The target is an archaeal glycosyltransferase 2-like domain-containing protein.

Target sequence: MPIIKHERRQKDGEIFTPTISLIVPLFNKEEEVAGCVEKLFNYASKYGGFVEIFLVDNGSQDQTYEMAYAAIEINKKKFPRLRAKLIRLTERFEISEIIELCSRYALGQKMAIVKCEKKRMKAEVL

Starting minibinder sequence: MSERYSREELAALLRRSFRRMVSKDGEVTSERFDVSDGFFRASAYLRISGRLYHITQRVRPDDTENPTFFLDIERAKQ

Modelled complex:
Amino acid sequence: MPIIKHERRQKDGEIFTPTISLIVPLFNKEEEVAGCVEKLFNYASKYGGFVEIFLVDNGSQDQTYEMAYAAIEINKKKFPRLRAKLIRLTERFEISEIIELCSRYALGQKMAIVKCEKKRMKAEVL
Amino acid sequence: MSERYSREELAALLRRSFRRMVSKDGEVTSERFDVSDGFFRASAYLRISGRLYHITQRVRPDDTENPTFFLDIERAKQ
């Protein structure tokens, strides 16, 4: 196959299938989310492939959404292989419902839940 | 190396991404695409597992490098 560089040129690196999609549910995490996103982007940048990140504001009543957006904007410039989506749910959803909705949107072959906690981030493969 | 998108390419990407999401085995109605409030927007009602949602995907037309997609999801009344 002539790898047509100009064929829409679907940019070489961006044609590759994302290797994992990370779902990060957030509720009232305005103080934590910036640190979580920074750590998550740094960790994911070492994964060896593309990582897709869903930051899911699950009906927060504080500035979680705004802080998540700001954190994405800061970190995406540093890590061009990472793709992030910011999801706002207008009310609280159960985690299973969040997973179902994200699975329809996800491009990764594997999915994991990543919890943003005060001291650490915890991941569960789905 | 991420790609820089033109305005038209971003609009096309938004439509493809949205259609891929809503075209799975769910039921879709009232699909719309428009430009408002500084966003390209795609929206629809989508039924998943008996629940009805109103889903809106947005991207800023000037977010030309590694664009951030926004997704707003709300439960809709039956």
């Amino acid at each position: 196959m002539p790898i047509i560089k100009h064929e829409r040129r679907q940019k070489d690196g961006e044609i590759f299938t994302p290797t994992i999609s990370l779902i990060v549910p957030l509720f009232n995490k305005e103080e934590e989310v910036a640190g979580c996103v920074e750590k998550l982007f740094n960790y994911a940048s070492k994964y060896g492939g593309f990582v897709e990140i869903f930051l899911v504001d699950n009906g927060s009543q504080d500035q979680t959404y705004e802080m998540a957006y700001a954190a994405i904007e800061i970190n995406k410039k540093k890590f061009p292989r990472l793709r992030a989506k910011l999801i706002r749910l207008t009310e609280r959803f159960e985690i299973s419902e969040i997973i179902e909705l994200c699975s329809r949107y996800a491009l990764g072959q594997k999915m994991a839940i990543v919890k943003c906690e005060k001291k650490r981030m915890k991941a569960e493969v789905l | 190396m991420s790609e820089r998108y033109s305005r038209e390419e971003l609009a096309a990407l938004l439509r493809r991404s949205f259609r891929r999401m809503v075209s799975k085995d769910g039921e879709v109605t009232s699909e719309r695409f428009d430009v408002s409030d500084g966003f390209f927007r795609a929206s629809a009602y989508l039924r998943i597992s008996g629940r009805l949602y109103h889903i809106t995907q947005r991207v800023r037309p000037d977010d030309t490098e590694n664009p951030t997609f926004f997704l707003d999801i709300e439960r809709a009344k039956q």

All structures and outcomes below reflect a computational prediction of the interface, and none is a laboratory measurement.

## Mutant 1

Scoring of Arg20His with Met21Phe places the pair above the starting design in predicted binding. In the binder's first helix, Phe21 keeps methionine's contacts with target Arg104 and Tyr105, reaches Leu101 and adds a backbone hydrogen bond to Arg104. His20 only grazes target Leu107, against which arginine packs. The aromatic ring may fill this patch better, although neither change is isolated. This mutant becomes the template, the best design so far, on which further changes are made.

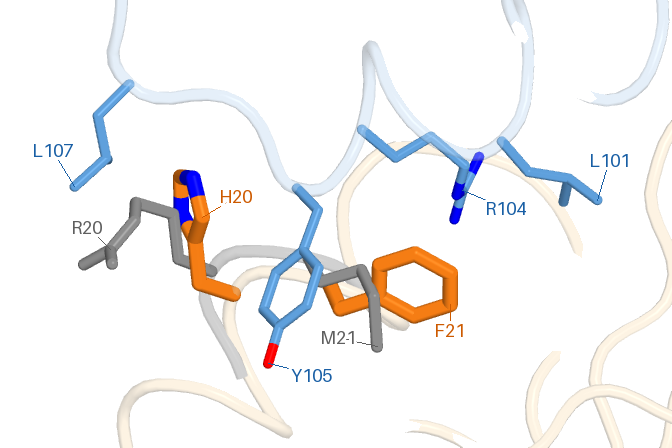
Met21Phe and Arg20His, with old side chains gray and new ones orange, beside target Leu101, Arg104, Tyr105 and Leu107 in blue. In every panel, a dashed line is a polar contact in that particular model; the description keeps to bonds found in a majority of the models.

## Mutant 2

When introduced into the template, Ile48Met, Tyr53Arg, Arg60Leu and Asn66Gln severely impair predicted binding. Met48 loses isoleucine's packing against target Arg104, and Arg53 retains target Phe93 but not Leu101 or the hydrogen bond to Glu97. Leu60 cannot reproduce arginine's polar bonds to target Tyr69 and Glu73. These losses apparently outweigh the added loop contacts of Gln66 with target Lys76 and Pro80.

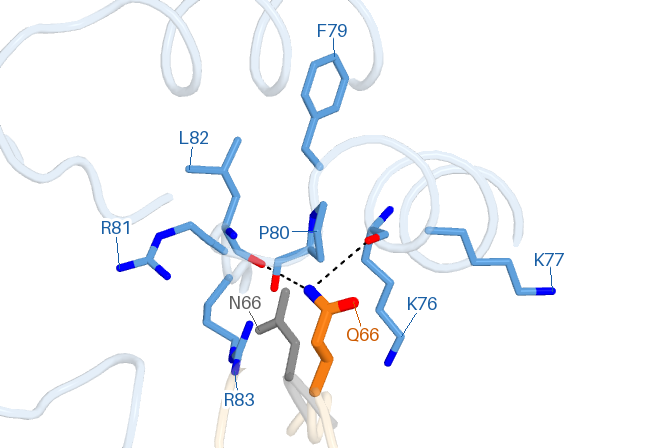
Asn66Gln near target Lys76, Pro80, Leu82 and Arg83.

## Mutant 3

The combination of Arg51Lys, Tyr53Phe, Asp63Thr and Ile73Thr is predicted to reduce affinity sharply relative to the template. Phe53 lacks the hydroxyl that bonds to target Glu97, and both it and Thr73 lose target Leu101. Salt bridges from binder positions 51 and 63 to target Glu100 and Lys76, respectively, also disappear. Thinner hydrophobic packing and lost charge pairing could both contribute.

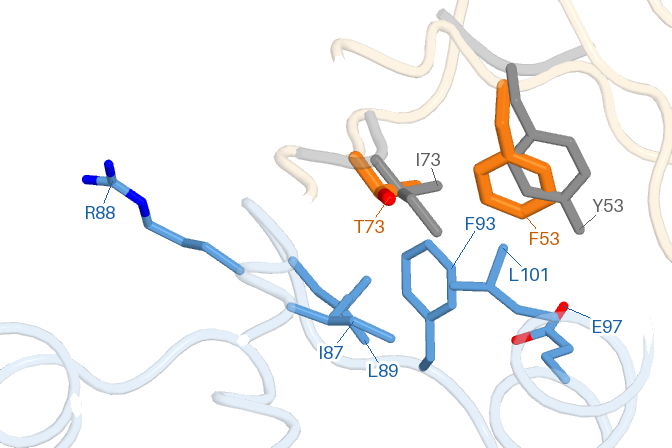
Ile73Thr and Tyr53Phe with target Leu89, Phe93, Glu97 and Leu101.

## Mutant 4

For Lys24Arg with Phe69Gly, predicted binding goes down. In a binder loop, Arg24 adds hydrogen bonds to the backbone of target Ser103 and Arg104, while binder Val22 and Asp25 lose their backbone bonds to Arg104. Gly69 preserves the fifth strand's pairing with target Leu86. The contacts do not clearly explain the decline.

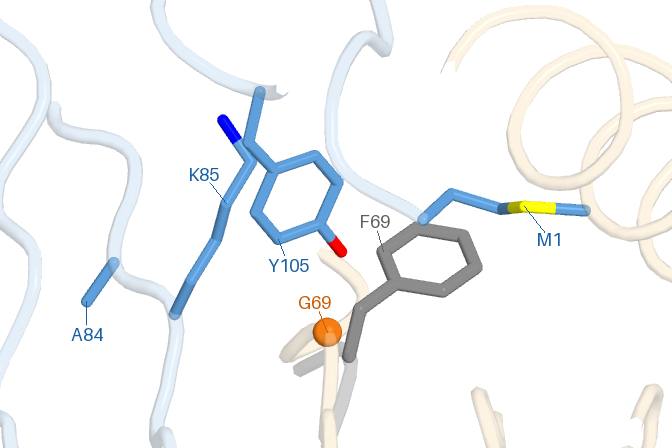
Phe69Gly beside target Ala84, Lys85 and Tyr105.

## Mutant 5

If Leu46Trp, Phe70Glu, Ile73Gln and Arg75Tyr are made, the template is expected to remain much the better binder. The mutant cannot be placed reliably on the target, so its contacts are unknown. In the template, Phe70 rests against target Tyr69 and Leu86, Ile73 against target Leu89, Phe93 and Leu101, and Arg75 pairs with target Glu91 and Glu97. Making two hydrophobic positions polar while removing that positive charge plausibly undermines the fifth strand's hold.

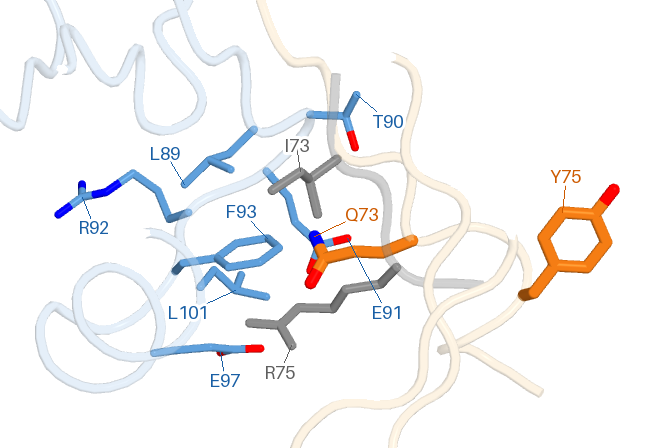
Ile73Gln and Arg75Tyr, overlaid on the template's pose, near target Leu89, Glu91, Phe93, Glu97 and Leu101.

## Mutant 6

Scoring of Phe21His, Phe70Val, Asp72Ser and Arg75Lys puts predicted binding below that of the template. The more polar His21 keeps target Tyr105 but loses Leu101 and Arg104. Ser72 gives up the salt bridge to target Arg88, and Lys75 the one to target Glu91. Val70 still meets target Tyr69 and Leu86 and adds Tyr65, so the cost may lie with the other changes.

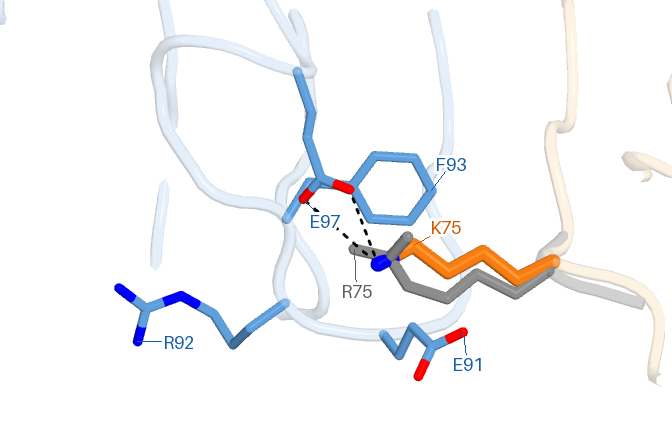
Arg75Lys with target Glu91, Arg92, Phe93 and Glu97.

## Mutant 7

When introduced together, Lys24Tyr, Thr68Asn, Phe69Asp and Phe70Ser greatly weaken modelled binding. Tyr24 loses lysine's contact with target Arg104, and Asn68 loses threonine's hydrogen bonds to target Glu73 and Lys76. Asp69 no longer pairs with the backbone of target Leu86, and the small Ser70 only brushes target Tyr69 and Leu86. The start of the fifth strand appears to loosen.

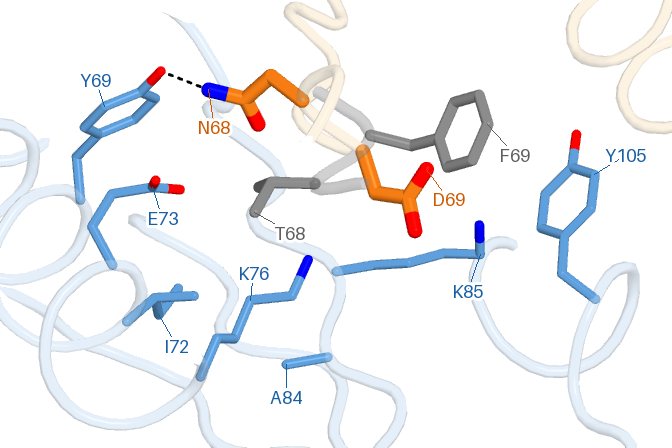
Thr68Asn and Phe69Asp near target Glu73, Lys76, Ala84 and Lys85.

## Mutant 8

Compared with the template, Gln57Glu, Thr68Val, Phe69Gly and Leu71Ile together are predicted to enhance affinity. On the fourth strand, Glu57 keeps the hydrogen bond to target Tyr105, and its charge adds a salt bridge to target Lys85. Val68 exchanges threonine's hydrogen bonds for nonpolar contact with target Ile72. Gly69 extends backbone pairing to target Ala84, while Ile71, whose branched shape suits a strand, adds packing against target Lys85. No single change can be credited, and all four pass into the new template.

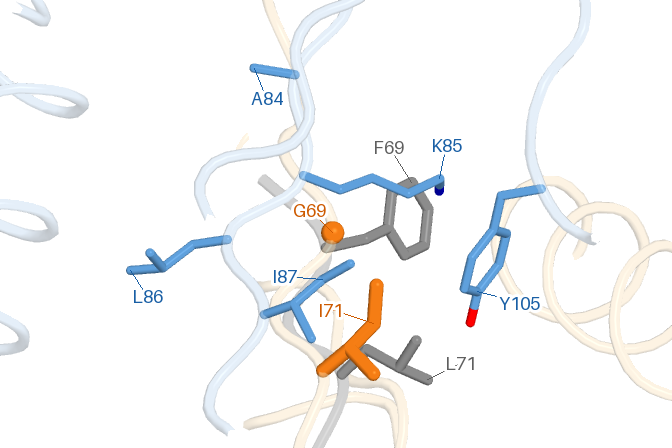
Leu71Ile and Phe69Gly beside target Ala84, Lys85, Leu86, Ile87 and Tyr105.

## Mutant 9

With Tyr5Arg and Lys24Arg, computed binding falls. Binder position 5 has no stable target contact before or after. Arg24 adds a hydrogen bond to the backbone of target Ser103, and binder Val22 replaces Asp25 in backbone bonding to target Arg104. Binder Asn66 also stops packing against target Lys76. These small shifts leave the cause unclear.

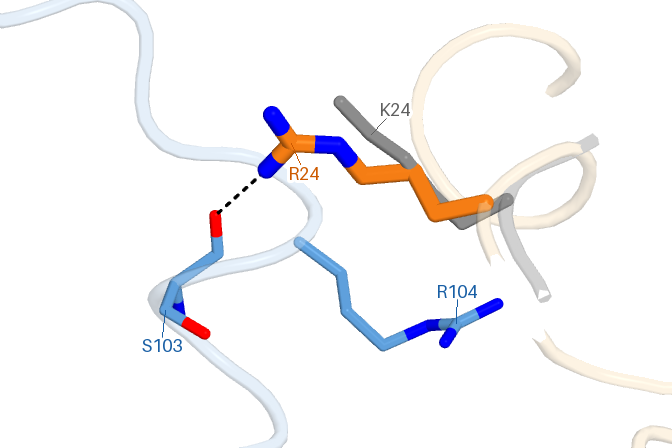
Lys24Arg beside target Ser103 and Arg104.

## Mutant 10

If His20Trp, Phe21Trp, Lys24Ile and Leu71's successor Ile71Phe are combined, the template is predicted to bind far better than the mutant. Trp20 only skims target Tyr105 and Leu107, Trp21 loses target Leu101 and Arg104, and Ile24 shifts from target Arg104 to Tyr105. Phe71 keeps its backbone pairing but loses target Tyr105. Larger rings thus make poorer contact, suggesting that this region has limited room.

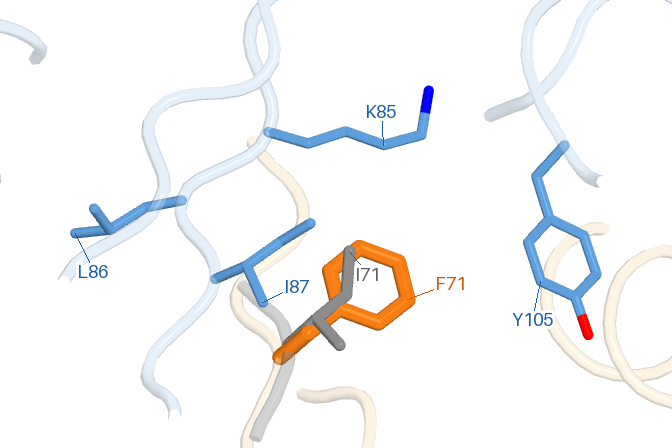
Ile71Phe with target Lys85, Leu86, Ile87 and Tyr105.

## Mutant 11

Scoring of Val35Glu with Asp72Thr leaves predicted binding about level with the template, which is retained. Binder position 35 makes no lasting target contact in either form. Thr72 loses aspartate's salt bridge to target Arg88, which suggests that this pairing is dispensable.

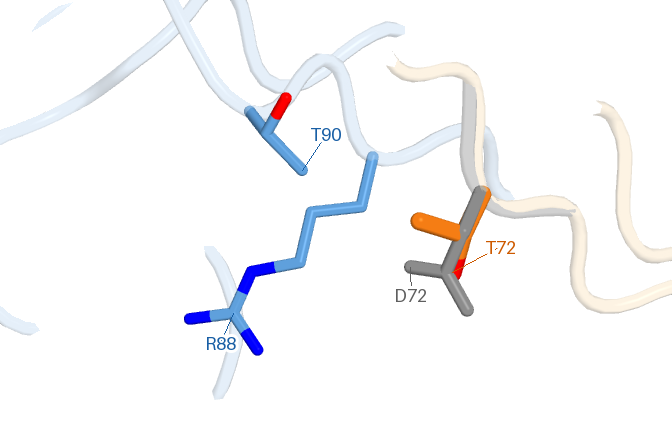
Asp72Thr near target Arg88 and Thr90.

## Mutant 12

When introduced into the template, Glu3Lys, Glu8Ala, Lys24Arg and Phe70Leu have little effect on predicted binding and are not kept. Binder positions 3 and 8 form no stable target contacts. Arg24 adds a hydrogen bond to the backbone of target Arg104. Leu70 meets target Tyr69 and Leu86 as phenylalanine does, so an aliphatic side chain seems sufficient here.

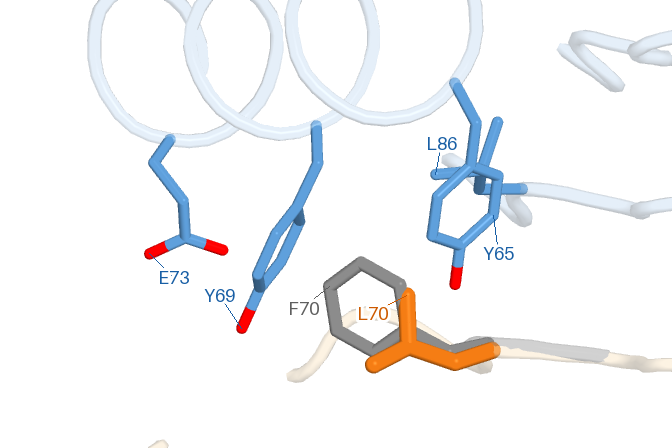
Phe70Leu among target Tyr65, Tyr69, Glu73 and Leu86.

## Mutant 13

Lys24Arg with Phe70Leu is predicted to roughly preserve affinity, and the template stands. Leu70 again maintains the hydrophobic contacts, while Arg24 bonds to the backbone of target Ser103 and Arg104 without evident benefit. The similar outcome of mutant 12 implies that Glu3Lys and Glu8Ala together matter little.

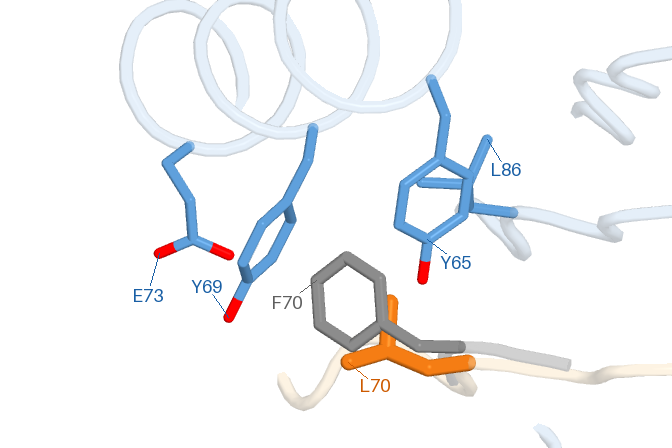
Phe70Leu beside target Tyr65, Tyr69, Glu73 and Leu86.

## Mutant 14

For Phe70Leu with Asp72Thr, modelled binding holds about steady, and neither change is carried forward. Leu70 retains target Tyr69 and Leu86, and Thr72 again forgoes the salt bridge to target Arg88. Both positions appear to tolerate these replacements.

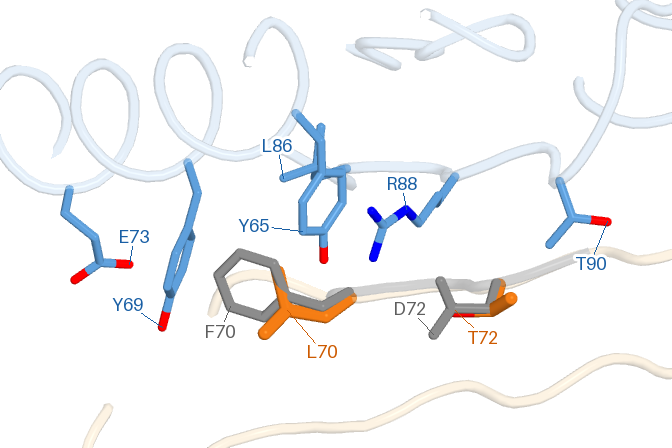
Phe70Leu and Asp72Thr with target Tyr69, Leu86, Arg88 and Thr90.

## Mutant 15

If Ser17Pro, Arg60Lys, Ile73Pro and Glu74Lys are made, the template is expected to be by far the stronger binder. No reliable bound arrangement emerges. In the template, Ser17 hydrogen-bonds to target Lys85, and the Ile73 backbone pairs with target Arg88 and Thr90. Proline lacks an amide hydrogen and restricts the backbone, so it may disrupt both the first helix and this strand pairing.

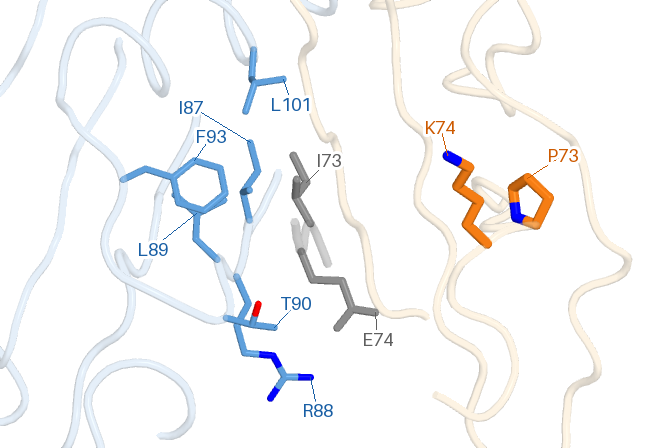
Ile73Pro and Glu74Lys, overlaid on the template's pose, near target Arg88, Leu89, Thr90 and Phe93.

## Mutant 16

Scoring of Phe40Val with Ile48Val places predicted binding far below that of the template. Both changes shrink side chains on the third strand. Val48 keeps target Arg104 and adds Glu100, and position 40 has no stable target contact either way. Binder His20 and Glu57 lose packing against target Tyr105, but the contacts hardly explain so large a drop. Disturbed packing within the binder is one possibility.

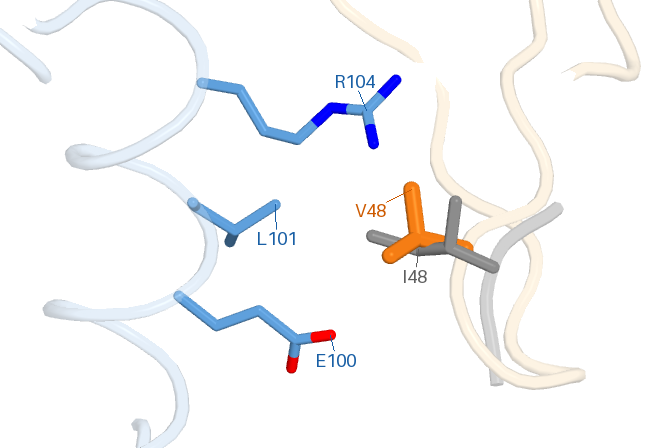
Ile48Val beside target Glu100, Leu101 and Arg104.

## Final design and target preferences

Mutant 8 is the best design, with a confidently modelled interface and better predicted binding than the start. It carries Arg20His, Met21Phe, Gln57Glu, Thr68Val, Phe69Gly and Leu71Ile.

Final sequence: MSERYSREELAALLRRSFRHFVSKDGEVTSERFDVSDGFFRASAYLRISGRLYHITERVRPDDTENPVGFIDIERAKQ

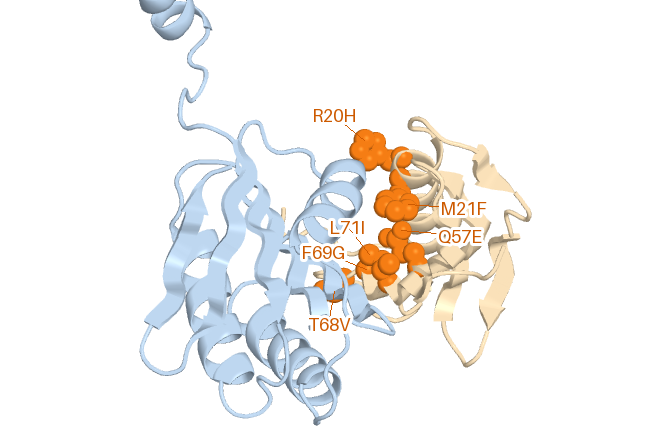
The final complex, with the target pale blue, the binder pale orange and side chains that differ from the start as orange spheres.

The predictions favor a binder strand, residues 69 to 73, whose backbone pairs with target Ala84, Leu86, Arg88 and Thr90. Its preferred side chains are hydrophobic: phenylalanine or leucine at 70, isoleucine at 71, and isoleucine at 73 against target Leu89, Phe93 and Leu101. Binder Phe21 and Tyr53 cover the target helix from Glu97 to Tyr105. Around this core, binder Glu57, Asp63 and Arg75 complement target Lys85, Lys76 and the Glu91/Glu97 pair, respectively, whereas the charge of binder Asp72 appears optional.

Because the changes come in groups, individual preferences remain inferences. The predictions disfavor combinations that put polar residues at binder position 70 or 73, proline in the contacting helix or strand, larger rings at 20, 21 and 71, or smaller side chains at 40 and 48.